How can a small helical protein grip a surface where oily side chains lie beside negative charges? This site on ureidoglycolate lyase from Hyphomicrobiales presents strands bearing both phenylalanines and glutamates, flanked by loops. A binder, here a 78-residue minibinder, has to cover the rings while compensating any polar groups it takes out of water. All structures and binding effects described here come from computer modelling, not from measurement.

Target sequence: MDGKLIEIKPLESNKIAHLADVIELSDQPSFLINKGMCGRHHDLAKLEFTGKDARPIISIAESKFFELPWELNFMERHPLGSQAFIPTSDQPFLIVVAEDKNGSPDKPMAFITNGVQGINYHRNTWHGILYPLKLDQNFIIFDRDGAGSNLEEHFFENPYRLSLS

Starting binder sequence: MSLAERFRRAFEAAAAFLRRHGANSEREARQRTRFLERSLAEGNERAVYGLFDRMVYAAQQFSRRLGEELERLLRRYL

The predicted pose of the binder on its target:
């Protein structure tokens, strides 16, 4: 039973770098542009759009918030493209990811963002749905449109429970 | 007909729809069936509607039209 409890921790990019990119400002920009008026934080996300008729698209998710603890019944992944979620507010949201184990997600990991972080799930990364936490939030989505099957889902036999503390 | 029987019939139709379009592998079908039966045994209607939403989403990944078609199909049972 305790193996089904997932503690939500602060998001740290180095812990999930093989699964996703955390989109955030660094201490210093990569370089200055516009005669020093703009600091560019360059190339923060590994974007992929593969398969027949693949193209990048931009969408907006208008999402209601979620209350914790949350029952995690399934995870998903997109075999043909990466998927970025960029918040339009400074409120936290939940990141849920898992390692792949023989075509299924292993034990999930859960993280809470700090209000200034976006996420790009790498192609084929197991992840949860969009989980805004305090208030309804809008997100810019940058992902794939095209032909072919771009969704795999996994429903856990027994759900996990996600909670703070 | 009981609500549970209506849910099972809706699920069977949706699952067949997804299979015809390559959106319901054998593994996915087993997992979705287990989730449905657990949700029905617990009387958890919200979870059952959540499952149907995910199946519509799976169809939408092929095209907007397929998602709409599956939504209409489900309405015939529910």
């Amino acid at each position: 039973m305790d193996g089904k409890l997932i503690e939500i921790k602060p998001l740290e990019s180095n812990k999930i770098a093989h699964l996703a990119d955390v989109i955030e400002l660094s201490d210093q920009p990569s370089f200055l542009i516009n005669k020093g008026m703009c600091g560019r934080h360059h190339d923060l996300a590994k974007l992929e759009f593969t398969g027949k008729d693949a193209r990048p698209i931009i969408s907006i998710a208008e999402s209601k918030f979620f209350e914790l603890p949350w029952e995690l019944n399934f995870m998903e992944r997109h075999p043909l493209g990466s998927q970025a979620f960029i918040p339009t507010s400074d409120q936290p949201f939940l990141i849920v990811v898992a390692e792949d184990k023989n075509g299924s997600p292993d034990k999930p990991m859960a993280f809470i963002t700090n209000g200034v972080q976006g996420i790009n799930y790498h192609r084929n990364t197991w992840h949860g749905i969009l989980y805004p936490l305090k208030l309804d939030q809008n997100f810019i989505i940058f992902d794939r449109d095209g032909a072919g099957s771009n969704l795999e889902e996994h429903f856990f036999e027994n759900p996990y429970r996600l909670s703070l503390s | 007909m009981s609500l549970a029987e209506r849910f099972r019939r809706a699920f069977e139709a949706a699952a067949a729809f997804l299979r015809r379009h390559g959106a319901n592998s054998e593994r996915e079908a087993r997992q979705r069936t287990r989730f449905l039966e657990r949700s029905l045994a617990e009387g958890n209607e919200r979870a059952v509607y959540g499952l149907f939403d995910r199946m519509v989403y799976a169809a939408q990944q092929f095209s907007r039209r397929l998602g709409e078609e599956l939504e209409r199909l489900l309405r015939r049972y529910l």

The binder meets the target with helices 2 and 3. Each trial mutates the parent sequence, meaning the best design so far, and is compared with it.

Problem: If we make F35I/R54E, do we lose affinity?

Solution: Yes, predicted affinity falls steeply. In the parent sequence, F35 on helix 2 rests against target N73 and F155. R54 on helix 3 lies against target F74 and F155 and forms salt bridges with E76 and E153. The variant cannot be placed reliably, but a glutamate facing two acids would probably be repelled. Losing the ring at 35 may also hurt.

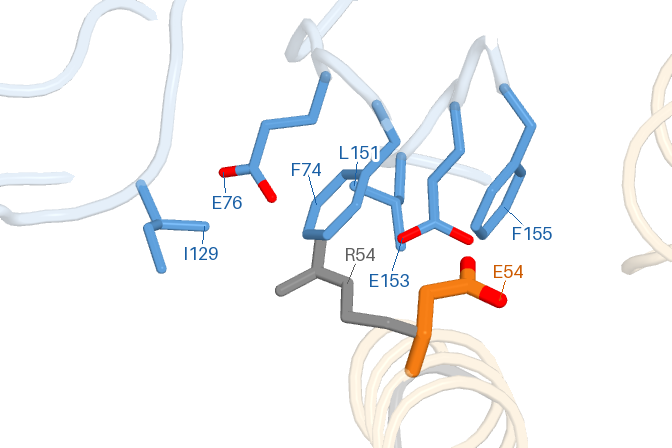
R54E is overlaid on the parent pose, with the old side chain gray, the new one orange, and target residues including F74, E76 and E153 blue. Dashes in these pictures mark polar contacts in a single prediction; a bond that most other predictions lack is treated as absent in the text.

Problem: Does binding get worse or better with Y57L/F62T?

Solution: Most likely neither, according to the prediction, so the parent sequence stays. On helix 3, leucine keeps the tyrosine's contact with target L151, suggesting that position 57 can do without a ring. Binder F62 leans on target S149, whereas threonine only grazes the loop from G146 to S149.

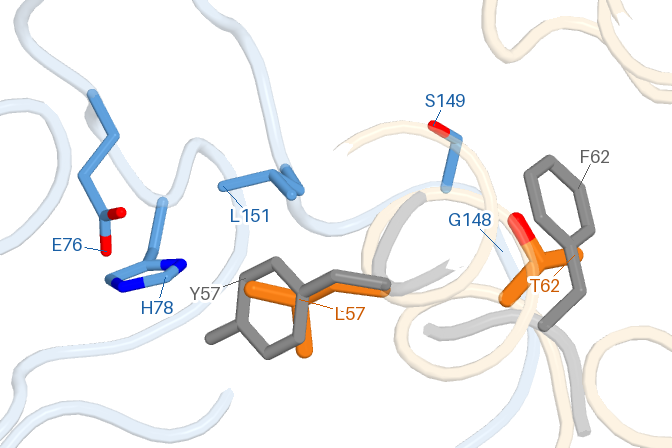
Y57L/F62T is shown with target E76, H78, G148, S149 and L151.

Problem: Does F11N/R27E strengthen binding to the target?

Solution: Yes, it strengthens predicted binding, and both mutations enter the parent sequence. Position 11 on helix 1 has no lasting target contact before or after, and R27E on helix 2 gives up a hydrogen bond to target S104. Binder R54 also slips off target F155. These contacts do not explain the gain.

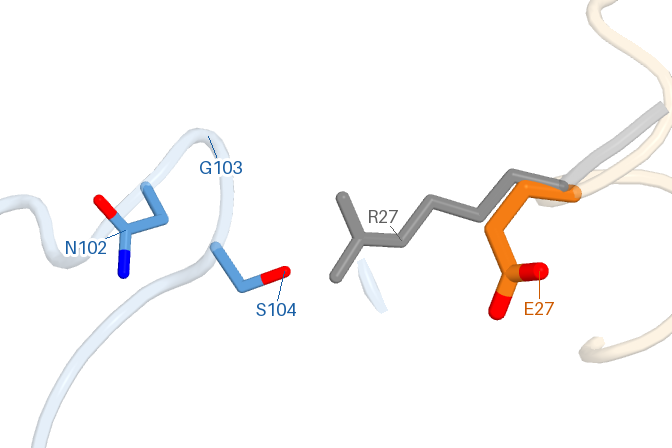
R27E is shown with target N102, G103 and S104.

Problem: True or false: Q31K/F62Y would outperform the parent sequence.

Solution: False, it is predicted to underperform badly. Q31 on helix 2 lies against target H154 and hydrogen-bonds to both that residue and the backbone of F155. A glutamine amide can donate and accept hydrogen bonds, while lysine only donates. That may explain the loss, but the variant has no dependable bound structure, and F62Y could contribute.

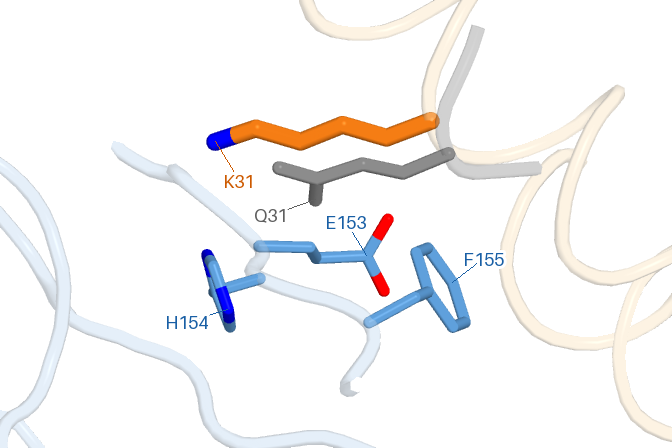
Q31K is shown with target E153, H154 and F155.

Problem: If we make R32E/F62I, do we lose affinity?

Solution: Yes, computed affinity drops sharply. R32 on helix 2 forms a salt bridge with target E153 and touches F155. Glutamate still reaches the ring but sets one negative charge beside another. Since binder I62 preserves the contact with target S149, the charge reversal is the likelier cause.

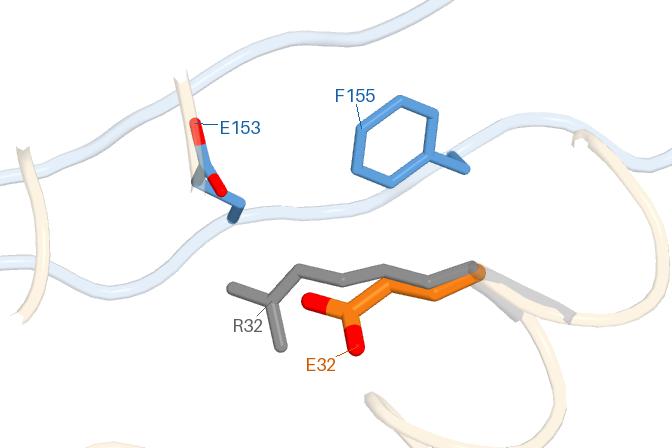
R32E is shown with target E153 and F155.

Problem: Can you tell me whether binding gets worse or better with Q31T/R54L?

Solution: Much worse, the model predicts. It finds no convincing placement, so we must reason from the old contacts. Threonine is probably too short to reproduce Q31's hydrogen bonds to target H154 and F155, and leucine has no charge to offer target E76 and E153.

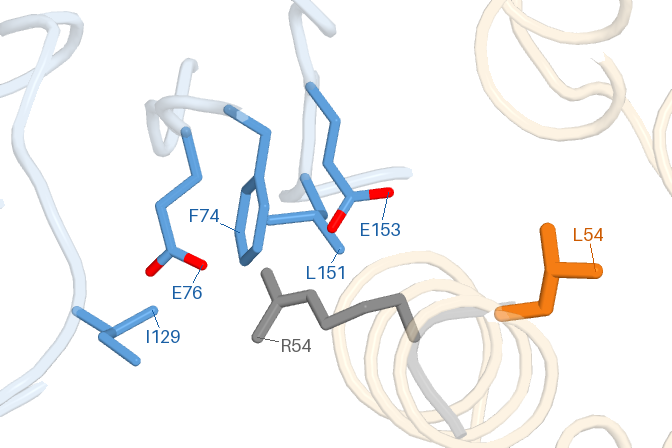
R54L is overlaid on the parent pose near target F74, E76 and E153.

Problem: Does F35N/R54Y strengthen binding?

Solution: No, modelled binding gets far weaker. How the variant would sit is uncertain. Asparagine offers target F155 much less nonpolar surface than binder F35 does, and tyrosine, although bulky, cannot replace the salt bridges of binder R54. Either change could be responsible.

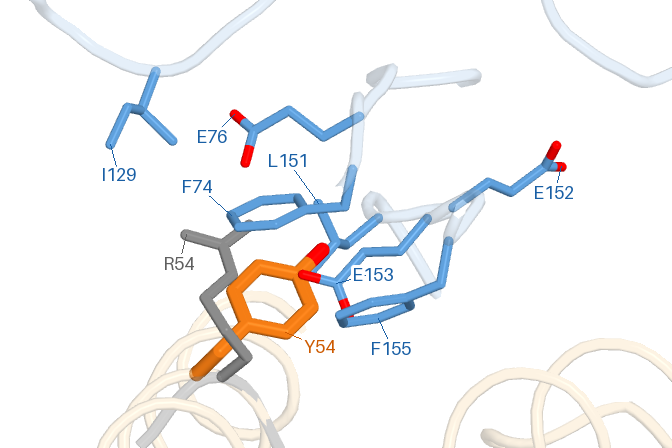
R54Y is overlaid on the parent pose near target F74, E76, E153 and F155.

Problem: True or false: E27R/R32K would bind better than the parent sequence.

Solution: True, it is expected to bind better, and both mutations are carried forward. The original arginine returns to position 27 and regains its hydrogen bond to target S104. Binder K32 retains the salt bridge to target E153 and the contact with F155. The restored bond is a tempting explanation, but the earlier trial that removed it also improved, so the credit is unresolved.

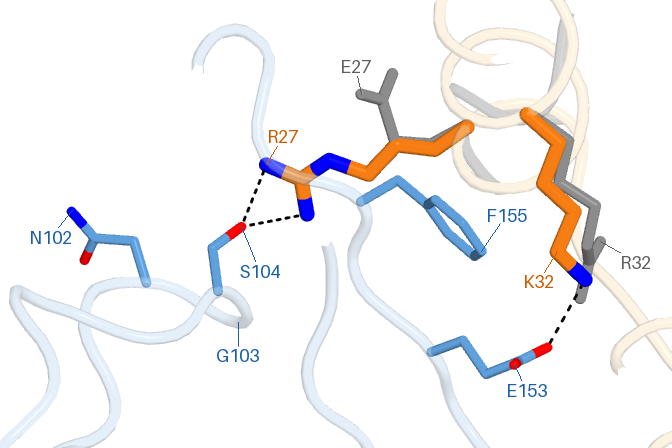
E27R/R32K is shown with target N102, G103, S104, E153 and F155.

Problem: If we make L51S/Y57F, do we lose affinity?

Solution: Yes, the predicted loss is large. L51 on helix 3 presses against target F155, a contact that the small, polar serine fails to hold. Binder F57 still meets target L151, and leucine was tolerated at 57 earlier, so the evidence points toward lost hydrophobic packing at 51.

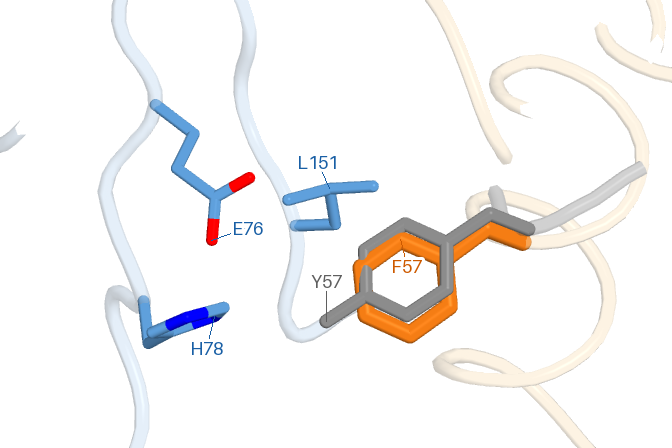
Y57F is shown with target E76, H78 and L151.

Problem: Is binding worse or better with E28M/K32R?

Solution: Worse, by the prediction. E28 on helix 2 hydrogen-bonds to the backbone of target E153, whereas methionine merely brushes that residue. Arginine at 32 keeps the same partners as lysine. The missing backbone bond is a plausible cause, though a preference for lysine at 32 would also fit.

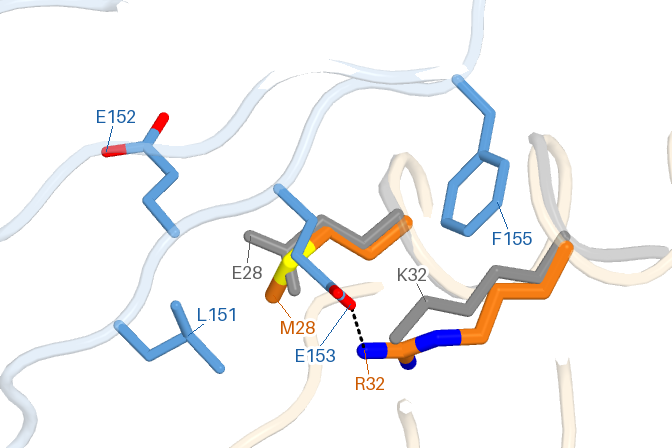
E28M/K32R is shown with target L151, E152, E153 and F155.

Problem: Does L51R/R54L tighten the binder's hold on the target?

Solution: No, computed binding becomes much weaker. No reliable complex emerges. Helix 3 keeps its net charge, but the arginine moves about one turn, to where leucine met target F155, while leucine takes the position that paired with target E76 and E153. The placement of charged and oily groups appears to matter more than their totals.

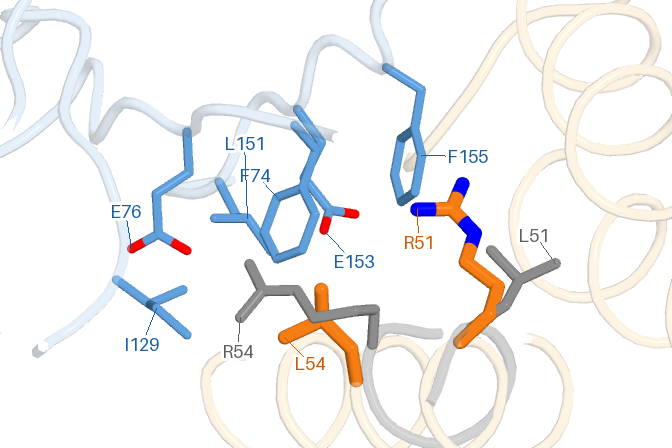
L51R/R54L is overlaid on the parent pose near target F74, E76, E153 and F155.

Problem: True or false: L40I/F62V would outperform the parent sequence.

Solution: False, the two are predicted to tie, and neither mutation is kept. Position 40 on helix 2 makes no persistent target contact with either side chain. Valine at 62 loses the contact with target S149, which suggests that this contact contributes little.

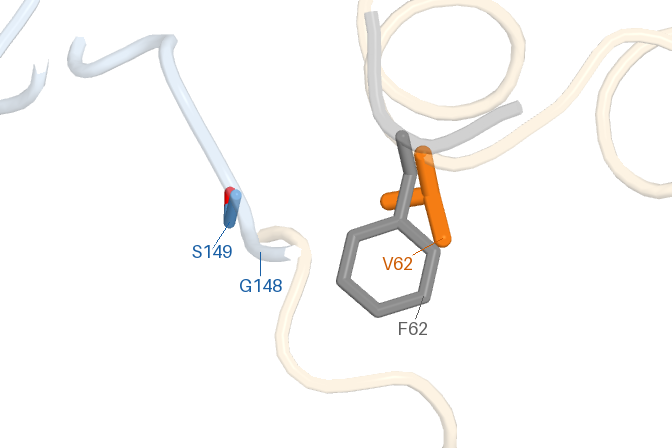
F62V is shown with target G148 and S149.

Problem: If we make K32L/Q61A, do we lose affinity?

Solution: Yes, modelled affinity falls a long way. Binder L32 still touches target F155, and A61 on helix 3 still reaches target L151, but the salt bridge from 32 to target E153 disappears. As with R32E, packing alone seems insufficient here, although shortening Q61 may add to the cost.

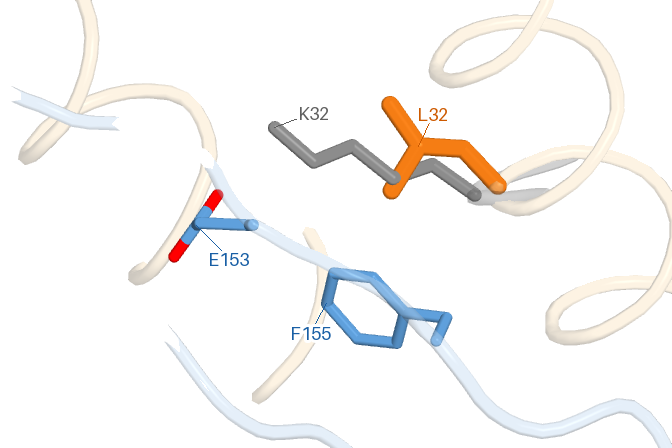
K32L is shown with target E153 and F155.

Problem: Can you tell me whether M55A/F62V makes binding worse or better?

Solution: Most likely neither: predicted binding is about level, so the parent sequence stands. Neither methionine nor alanine at 55 on helix 3 steadily engages the target, and binder V62 just skims target G148. Both positions seem peripheral to binding.

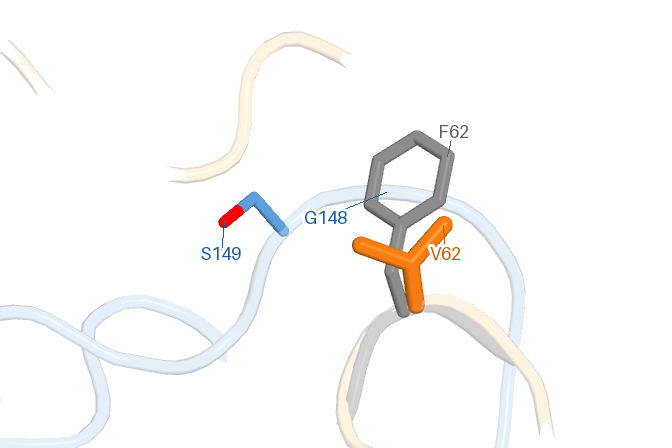
F62V appears beside target G148 and S149.

Problem: Does F62V/Y77E strengthen binding?

Solution: Yes, predicted binding strengthens, and both mutations are adopted. Binder V62 again only brushes target G148, while position 77 on helix 4 has no stable target contact in either form. Because F62V gave ties with other partners, Y77E or the combination may be responsible, but the contacts offer no mechanism.

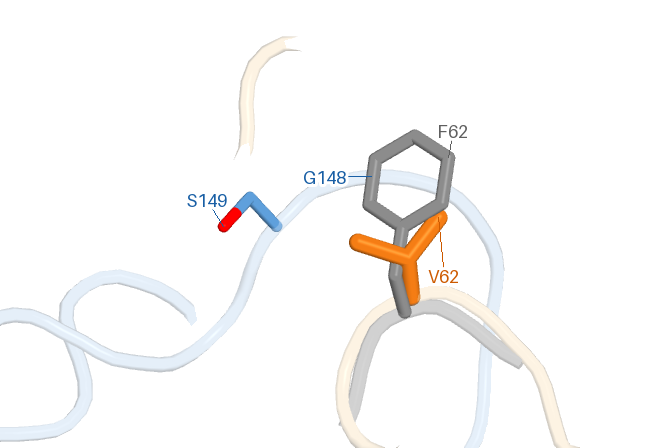
F62V is drawn with target loop residues G148 and S149.

The best design overall carries F11N/R32K/F62V/Y77E. It is predicted to bind far better than the starting binder, and its interface is modelled with confidence.

Final binder sequence: MSLAERFRRANEAAAAFLRRHGANSEREARQKTRFLERSLAEGNERAVYGLFDRMVYAAQQVSRRLGEELERLLRREL

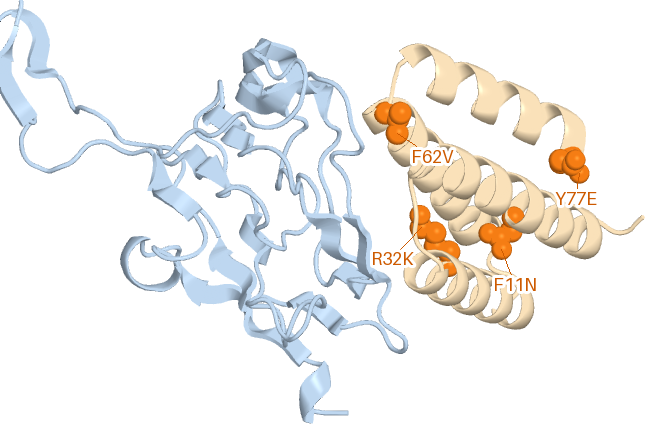
The final complex has the target in pale blue and the binder in pale orange, with side chains that differ from the start as orange spheres.

What, then, does this target want from a binder? Every trial pairs two mutations, so individual roles are inferred. The predictions favor positive side chains facing its acids: arginine at binder position 54 for target E76 and E153, and lysine or arginine at 32 for target E153. They favor hydrophobic cover for target F155 from binder F35 and L51, along with hydrogen bonds to the target strand from Q31 and probably E28.

Around this core, binder R27 and R38 hydrogen-bond to target loops, though the value of R27 is unclear and R38 is untested. Position 57 can meet target L151 with tyrosine or leucine, and position 62 accepts smaller residues. The predictions argue against acidic or neutral replacements at 32 and 54, polar residues at 35 and 51, and substitutions that sacrifice the backbone hydrogen bonds made by 28 and 31.